# Side-chain changes in a computed minibinder against ribonuclease VapC

A phenylalanine on a target helix marks the centre of this site on ribonuclease VapC from *Brevundimonas*. Nonpolar residues surround it, and a group of arginines lies close by, so a binder here meets both greasy surface and positive charge. The binder is an 89-residue minibinder. All structures and verdicts on binding below are computed from modelled interfaces, and none is measured.

Target sequence: MTAVIDASVLAKWFVEEDDTAAARRLQKLKLFAPDLLIVETTNVLWKKVRLGGFDSAFLAPAVRVMRHANLTLIDSLTLADRAVEIAVRLNHAVYDCYYLALAEQRNAPMVSADDRLGRKLAAAPGVTPAKIVGLAAFVADLSENHND

Starting binder sequence: ELSDEEYEKYKKTILKLAKKLYKEYKKAGKKFTMNVFFKAFAKAAAKENLEEFEELAEDVDDEDEDVLADLETYASVGAAYFEDVQKKR

In silico complex, binder last:
């Protein structure tokens, strides 16, 4: 089983939140993301460092862990034309639409812990065949239907 | 810099420590988090006591997927951290 993940999911590997265990279980899957994911996730961790919630000594190690993950990073340049088309039709920030473009290309769900883009996509049928699934729902389904 | 093969070797060794600490905290009814592991591991890594990790027994049941995912993440970050400590030496 494969999935496209965003920074709301990947950051939870390193920050203790209620759904961190669920996010960490995705490490067993073949994961895909635009390469901008690393930039976004690093910035999330840096914000946690400034607030005292993450030790700066482990910031660079955490970034290297992302490199060793079962995570294939796709050159965002190859997604740009399609991401722009989606962003225009959704009237939405273009960098989020790179994840949708990749999910469409890979015929795989986009898994996110933030439901805002999913609600917007549901209100605009026909923009993309890509599906967004919430982190908790995705992991629950994974546990029950592992046979597929 | 460590090769991918050396990194995986260190990760495997550090995972044994994480499993041992998890068992100890579970018996004590204490929460075992990434910060708890890192505090213990950073202290050991500063002393270059990797051999001490290699002697640790492994007795955590692998059936708990949530626990295994946590411990593997701790070991991955620990191995990357250990690489940084070795470079400063």
């Amino acid at each position: 089983m494969t999935a496209v993940i965003d920074a709301s999911v990947l950051a939870k590997w390193f920050v203790e939140e209620d759904d961190t265990a669920a996010a960490r279980r995705l490490q067993k899957l073949k994961l895909f993301a635009p390469d901008l994911l690393i930039v976004e996730t690093t910035n999330v961790l840096w914000k946690k460092v400034r607030l005292g919630g993450f030790d700066s000594a482990f910031l660079a190690p955490a970034v290297r862990v992302m490199r060793h993950a079962n995570l294939t990073l796709i050159d965002s340049l190859t997604l740009a034309d399609r991401a722009v088309e989606i962003a225009v039709r959704l009237n939405h920030a273009v960098y989020d639409c790179y994840y949708l473009a990749l999910a469409e290309q890979r015929n795989a769900p986009m898994v996110s812990a933030d439901d805002r883009l999913g609600r917007k996509l549901a209100a605009a049928p026909g923009v993309t065949p890509a599906k967004i699934v919430g982190l908790a729902a995705f992991v629950a389904d994974l546990s029950e239907n592992h046979n597929d | 810099e460590l090769s991918d093969e050396e990194y995986e070797k260190y990760k495997k060794t550090i995972l044994k420590l994480a499993k041992k600490l998890y068992k100890e905290y579970k018996k004590a009814g204490k929460k075992f988090t990434m910060n708890v592991f890192f505090k213990a591991f950073a202290k050991a890594a500063a002393k270059e006591n990797l051999e001490e990790f290699e002697e640790l027994a492994e007795d955590v049941d692998d059936e708990d997927e949530d626990v295994l995912a946590d411990l593997e993440t701790y070991a991955s970050v620990g191995a990357a951290y250990f690489e940084d400590v070795q470079k400063k030496r």

The central phenylalanine is the target's F58, with F14, P61 and V65 nearby. The charged neighbours are R24, R25 and R64, and H68 lies towards one edge. In the starting design, helix 4 of the binder does most of the work: V77 and Y81 cover F58, while E65, D66, D70, E83 and D84 pair with the arginines. Helix 2 adds M34 against F14 and F38 against F58, and helix 1 places Y7 against H68. This design is the first baseline. Each mutant is compared with the baseline of its moment, which changes only when a mutant replaces it.

## 1. D4Y

With D4Y, the overall complex is predicted to be just as tightly bound, and the baseline stays as it is. Position 4 lies near the start of helix 1, at the rim of the interface. The aspartate makes only slight contact with the target's H68, and the larger, aromatic tyrosine makes no more. With the contact so little altered, an unchanged prediction is unsurprising.

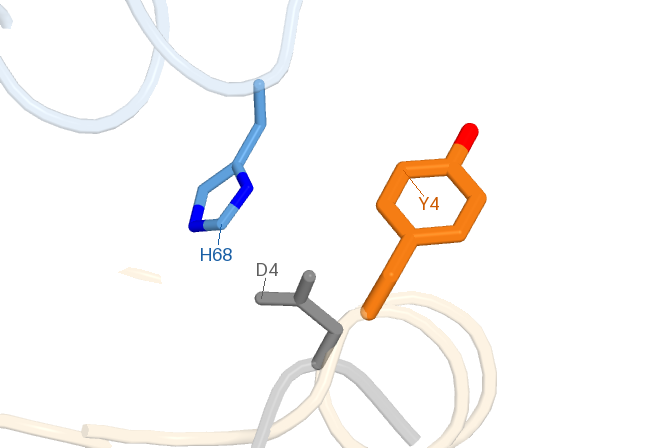
Close-up of D4Y beside the target's H68, with the old side chain in gray, the new one in orange and the target in blue. Dashes in these pictures mark polar contacts in a single prediction; some don't hold up in repeat predictions, and the text doesn't count them.

## 2. Y74S

Swapped into the baseline, the Y74S change is predicted to impair binding to the target, and it is dropped. Y74 sits on helix 4, where its side chain hydrogen-bonds to the target's R24. The serine has no reliably modelled contact. A likely reason is size: serine is much smaller and lacks the aromatic ring, so it offers the target little.

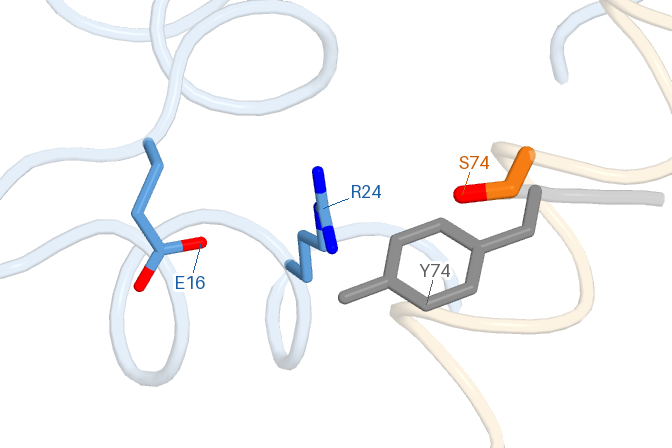
Close-up of Y74S, with the target's E16 and R24 drawn.

## 3. D84W

A change is made to the binder: D84W. The predicted outcome for binding is no change, so the baseline keeps its aspartate. D84, near the end of helix 4, forms a salt bridge with the target's R64. Tryptophan gives that up and rests against A60 instead. Elsewhere, M34 loses its contact with F14, and the backbone hydrogen bond from A80 to R64 disappears. The new nonpolar contact may offset these losses, though the model does not separate their effects.

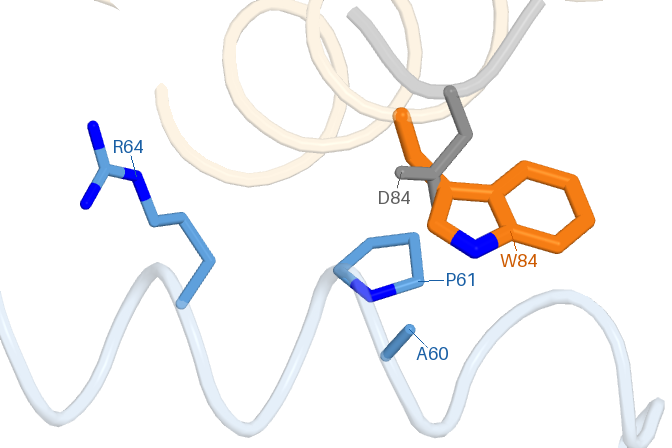
Close-up of D84W, with the target's A60, P61 and R64 drawn.

## 4. D4E

The D4E variant's predicted affinity for the target is maintained, and the baseline is again unchanged. Glutamate keeps the negative charge of D4 but is one carbon longer. Where the aspartate only grazes the target's H68, the glutamate hydrogen-bonds to it. One added polar contact at the rim may simply be worth too little to shift the prediction.

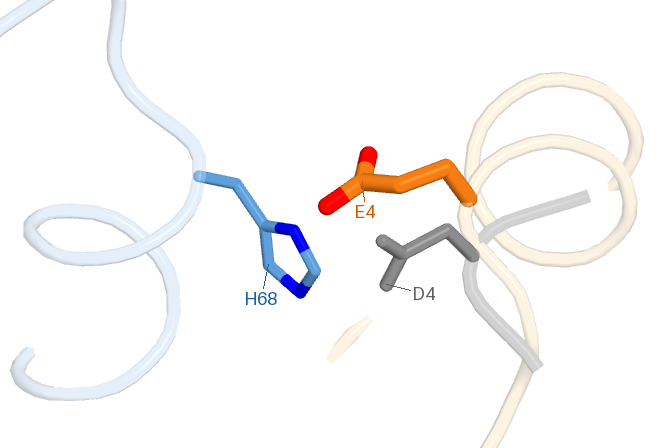
Close-up of D4E, with the target's H68 drawn.

## 5. Y7F

With Y7F, the overall complex is predicted to be more tightly bound, by a clear margin, and F7 enters the baseline. The residue sits on helix 1 and faces the target's H68. Phenylalanine keeps the ring and loses only the hydroxyl, yet its modelled contact with H68 is lighter than tyrosine's. On helix 4, the E65 salt bridge with R25 is lost, as are the contacts of A69 and T73 with R24. These contacts do not explain the gain.

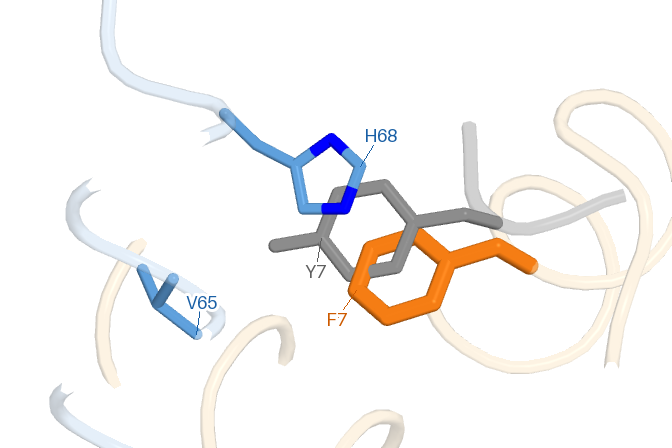
Close-up of Y7F, with the target's V65 and H68 drawn.

## 6. F38N

Swapped into the baseline, the F38N change is predicted to boost binding to the target by a large margin, and N38 is carried forward. Position 38 is on helix 2. The phenylalanine lies against A57 and F58 of the target; the smaller, polar asparagine keeps only F58. Around it, D4 gains a hydrogen bond to H68, A42 reaches F58, and E65 regains its salt bridge with R25. In exchange, M34 loses F58, N35 loses F54 and A80 loses its contact with R64. The smaller side chain may let neighbouring residues settle better, but the contact changes run both ways.

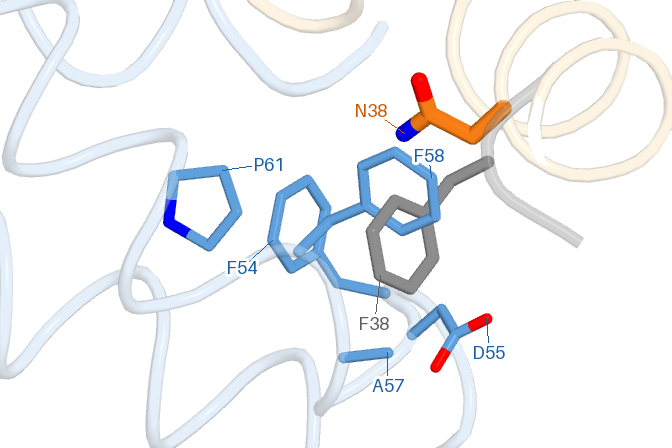
Close-up of F38N, with the target's F54, D55, A57, F58 and P61 drawn.

## 7. T73D

A change is made to the binder: T73D. The predicted outcome for binding is a steep decline, and threonine stays. T73, on helix 4, touches the target's W13 and R24 and hydrogen-bonds to Q27. Aspartate keeps the Q27 bond and adds a salt bridge with R24, but loses W13. Further away, D4 and F7 both lose H68, and N35 loses its hydrogen bond to the backbone of G53, while V77 gains A62 and Y81 gains A57. Placing a charge where threonine met an aromatic residue is a plausible cost, and the new salt bridge does not make up for it.

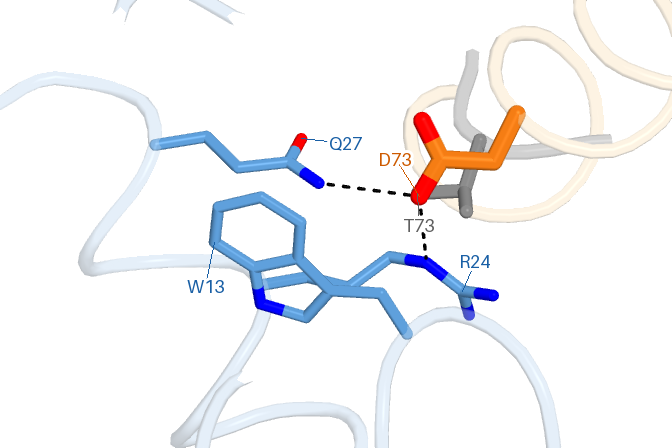
Close-up of T73D, with the target's W13, R24 and Q27 drawn.

## 8. Y74D

The Y74D variant's affinity for the target is predicted to decrease sharply, so the tyrosine remains. In the baseline, Y74 on helix 4 hydrogen-bonds to the target's R24. Aspartate carries a charge opposite to that arginine, yet no dependable contact is modelled for it. As with serine at this position, the loss of a large aromatic side chain is the likeliest reason.

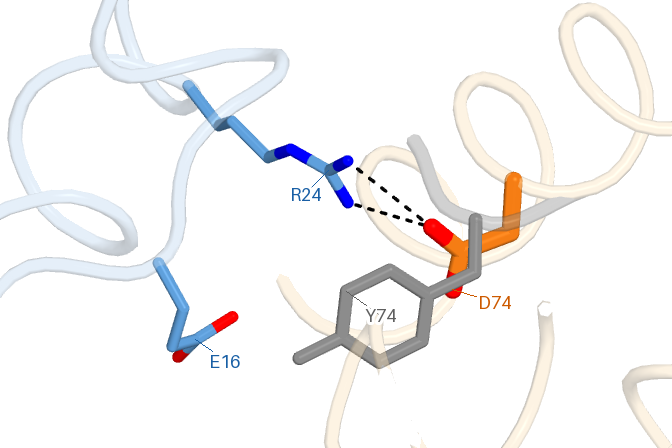
Close-up of Y74D, with the target's E16 and R24 drawn.

## 9. N38L

With N38L, the overall complex is predicted to be much more loosely bound, and N38 is kept. Leucine still touches the target's F58 from helix 2, just as asparagine does. What goes missing lies elsewhere: A42 no longer meets F58, and Y74 loses its hydrogen bond to R24. Since leucine and the original phenylalanine both fare worse than asparagine, polarity seems to matter here, although no hydrogen bond from N38 to the target is modelled.

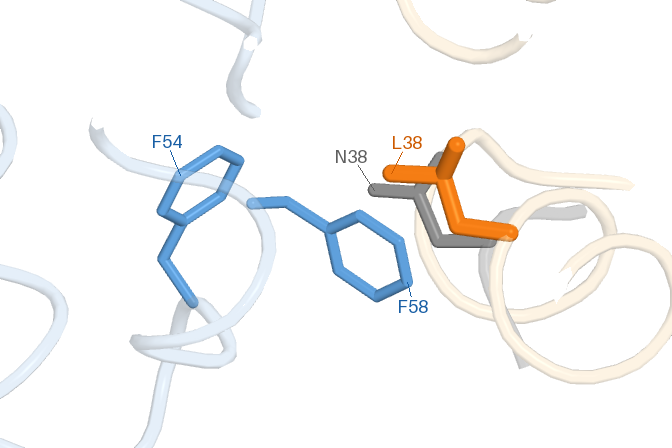
Close-up of N38L, with the target's F54 and F58 drawn.

## 10. E1R

Swapped into the baseline, the E1R change is not predicted to alter binding to the target, and E1 is retained. This residue is in the loop at the binder's very start, where glutamate forms a salt bridge with the target's R67. Arginine puts a like charge beside R67 but still lies against it. The chain end is probably mobile enough for neither arrangement to count for much.

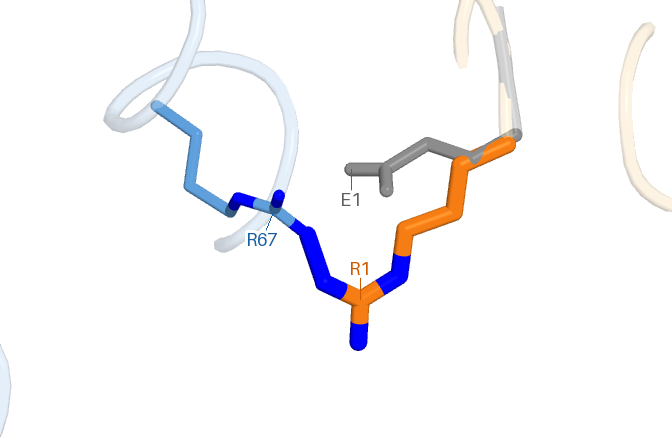
Close-up of E1R, with the target's R67 drawn.

## 11. A69E

A change is made to the binder: A69E. The predicted outcome for binding is a large decline, and alanine stays. A69 is on helix 4, against the target's R24 and R25. Glutamate leaves both and reaches K28, forming a salt bridge there. Meanwhile E65 loses its salt bridge with R25, D4 its hydrogen bond to H68, and N35 its bond to the backbone of G53; Y81 gains A57. One possible reason is that a charged side chain must give up water to sit here, a cost that the new pairing does not repay.

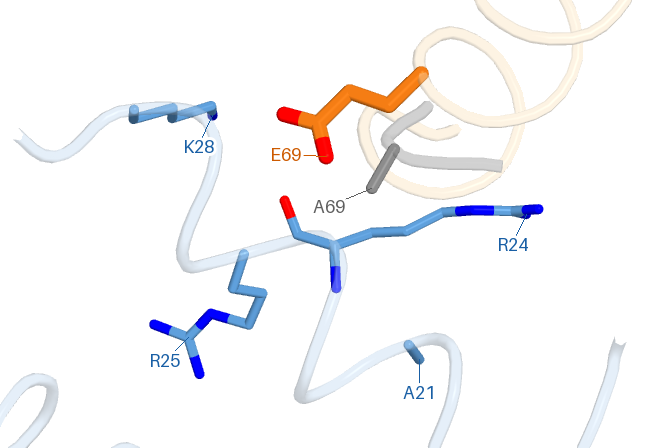
Close-up of A69E, with the target's A21, R24, R25 and K28 drawn.

## 12. A80I

The A80I variant's affinity for the target is predicted to decrease, and the change is not kept. A80 sits on helix 4, touching the target's P61 while its backbone hydrogen-bonds to R64. Isoleucine touches more, reaching P61, R64 and V65, but the backbone bond is gone. V77 gains P61 and A62 but loses F58, T73 loses W13, and A69 loses R25. The extra bulk probably disturbs a close fit, so its own added contact brings no net benefit.

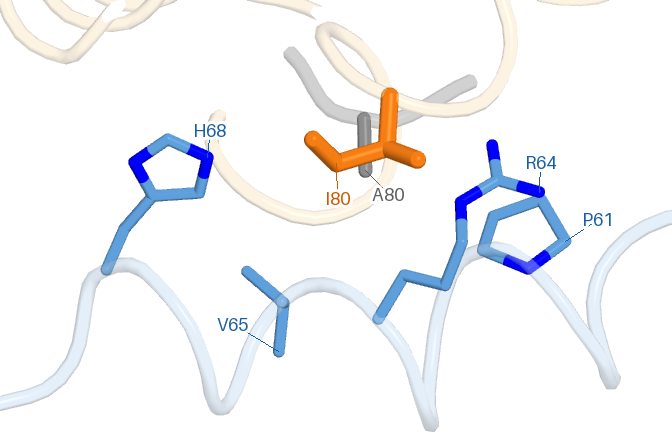
Close-up of A80I, with the target's P61, R64, V65 and H68 drawn.

## 13. M34T

With M34T, the overall complex is predicted to be more loosely bound, and the methionine stays. M34, on helix 2, covers the target's F14, and its backbone hydrogen-bonds to E16. Threonine keeps the backbone bond and adds side-chain hydrogen bonds to E16 and R24, but gives up F14. Y74 also loses its hydrogen bond to R24. The likely reason is that a short, polar side chain is a poor replacement for a long, greasy one facing a phenylalanine.

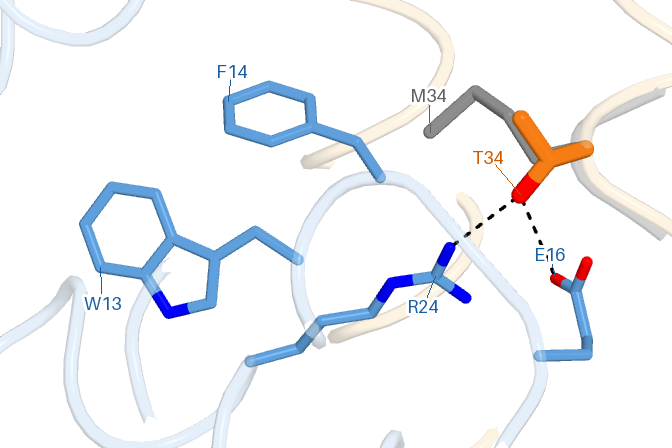
Close-up of M34T, with the target's W13, F14, E16 and R24 drawn.

## 14. L2P

Swapped into the baseline, the L2P change is predicted to leave binding to the target unaltered, and L2 remains. Leucine 2, in the opening loop, only brushes the target's H68, and proline has no lasting contact at all. On helix 4, Y74 now also rests against R24. There was little contact at position 2 to lose, which fits the flat result.

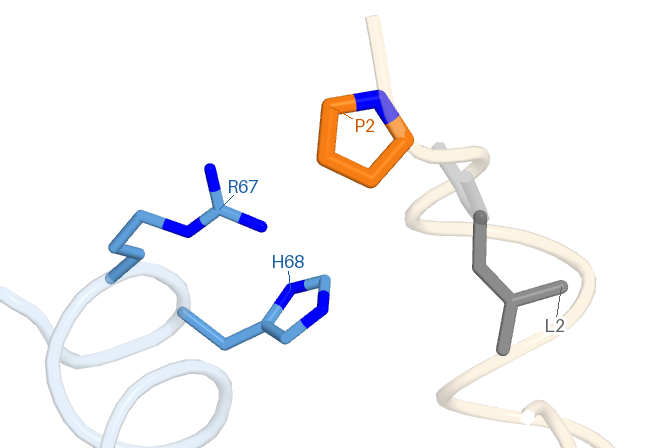
Close-up of L2P, with the target's R67 and H68 drawn.

## 15. Y81T

A change is made to the binder: Y81T. The predicted outcome for binding is no change, and tyrosine is retained. Y81, on helix 4, lies against the target's F58 and P61, whereas the smaller threonine touches them only faintly. T33 also loses E16, N35 its bond to the backbone of G53, and A42 its contact with F58. The one gain is a hydrogen bond from the backbone of A69 to Q27. So much lost contact would suggest a decline, and the contacts do not explain why none is predicted.

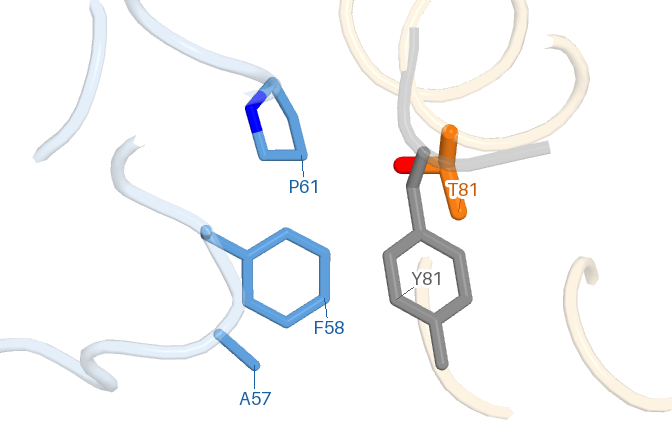
Close-up of Y81T, with the target's A57, F58 and P61 drawn.

## 16. Y74E

The Y74E variant's affinity for the target is predicted to decrease greatly, and Y74 is kept. Here the replacement does find a partner: glutamate forms a salt bridge with the target's R24, where tyrosine had a hydrogen bond. Even so, D4 and F7 lose H68 and M34 loses its backbone bond to E16, against a single gain, Y81 with A57. Serine, aspartate and glutamate all lack tyrosine's ring, which may be what this position needs.

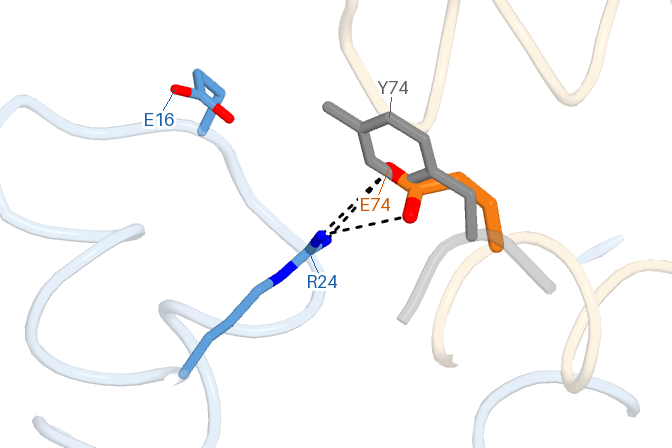
Close-up of Y74E, with the target's E16 and R24 drawn.

## 17. A69L

With A69L, the overall complex is predicted to be more tightly bound, by a clear margin, and L69 joins F7 and N38 in the baseline. On helix 4, alanine touches the target's R24 and R25; leucine lies against R25 and K28. Three contacts disappear: T33 with E16, the E65 salt bridge with R25, and D66 with A21. A larger nonpolar side chain can cover the carbon chains of arginine and lysine, which may outweigh those losses.

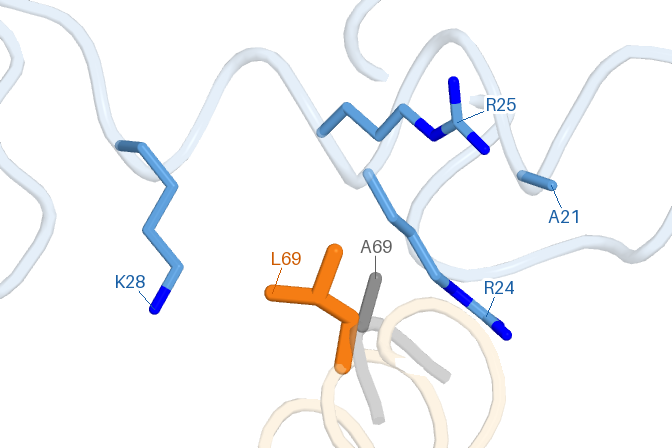
Close-up of A69L, with the target's A21, R24, R25 and K28 drawn.

## 18. D4E

Swapped into the baseline, the D4E change is again predicted not to alter binding to the target, and D4 stays. This time the aspartate on helix 1 already hydrogen-bonds to the target's H68, and glutamate does the same. T73 loses its contact with R24. Like replaces like in both charge and bonding, which is probably why the prediction holds steady.

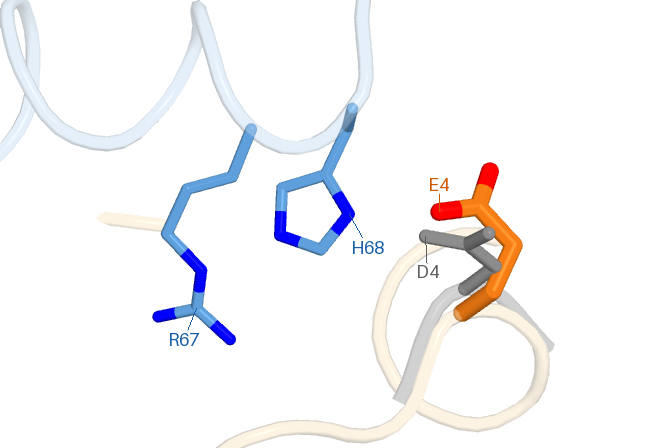
Close-up of D4E, with the target's R67 and H68 drawn.

## The best design

The best design carries Y7F + F38N + A69L, and its predicted binding is far better than that of the starting design.

Final binder sequence: ELSDEEFEKYKKTILKLAKKLYKEYKKAGKKFTMNVFNKAFAKAAAKENLEEFEELAEDVDDEDEDVLLDLETYASVGAAYFEDVQKKR

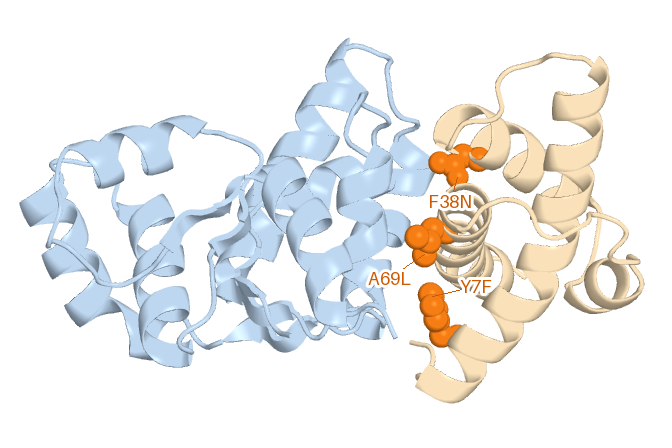
The whole final complex, with the target in pale blue, the binder in pale orange and the side chains that differ from the start as orange spheres.

## What this target wants from a binder

The predictions favor a binder whose helix 4 lies along the target's F58, P61 and V65 and beside its arginines, with helix 2 covering F14 and F58. Position 74 calls for tyrosine: serine, aspartate and glutamate are all predicted to be worse, even when glutamate pairs with R24. Position 34 favors methionine against F14 over threonine with its extra hydrogen bonds. Position 80 favors small alanine over isoleucine.

Position 69 favors a nonpolar side chain, with leucine ahead of alanine and glutamate far behind. Position 38 favors asparagine over both phenylalanine and leucine, so touching F58 is not enough there. Position 7 favors phenylalanine over tyrosine, for reasons the contacts leave open.

The main thing to avoid is adding acid to helix 4 merely because the target is rich in positive charge. At positions 69, 73 and 74, new acids form salt bridges in three of four cases, yet all four are predicted to be much worse. The acids already present at 66, 70, 83 and 84 do pair with arginines in the final model, but only D84 is tested, and tryptophan does equally well there. Positions 1, 2 and 4 tolerate the changes tried, as does position 81, more surprisingly, so they are less promising places to seek large gains.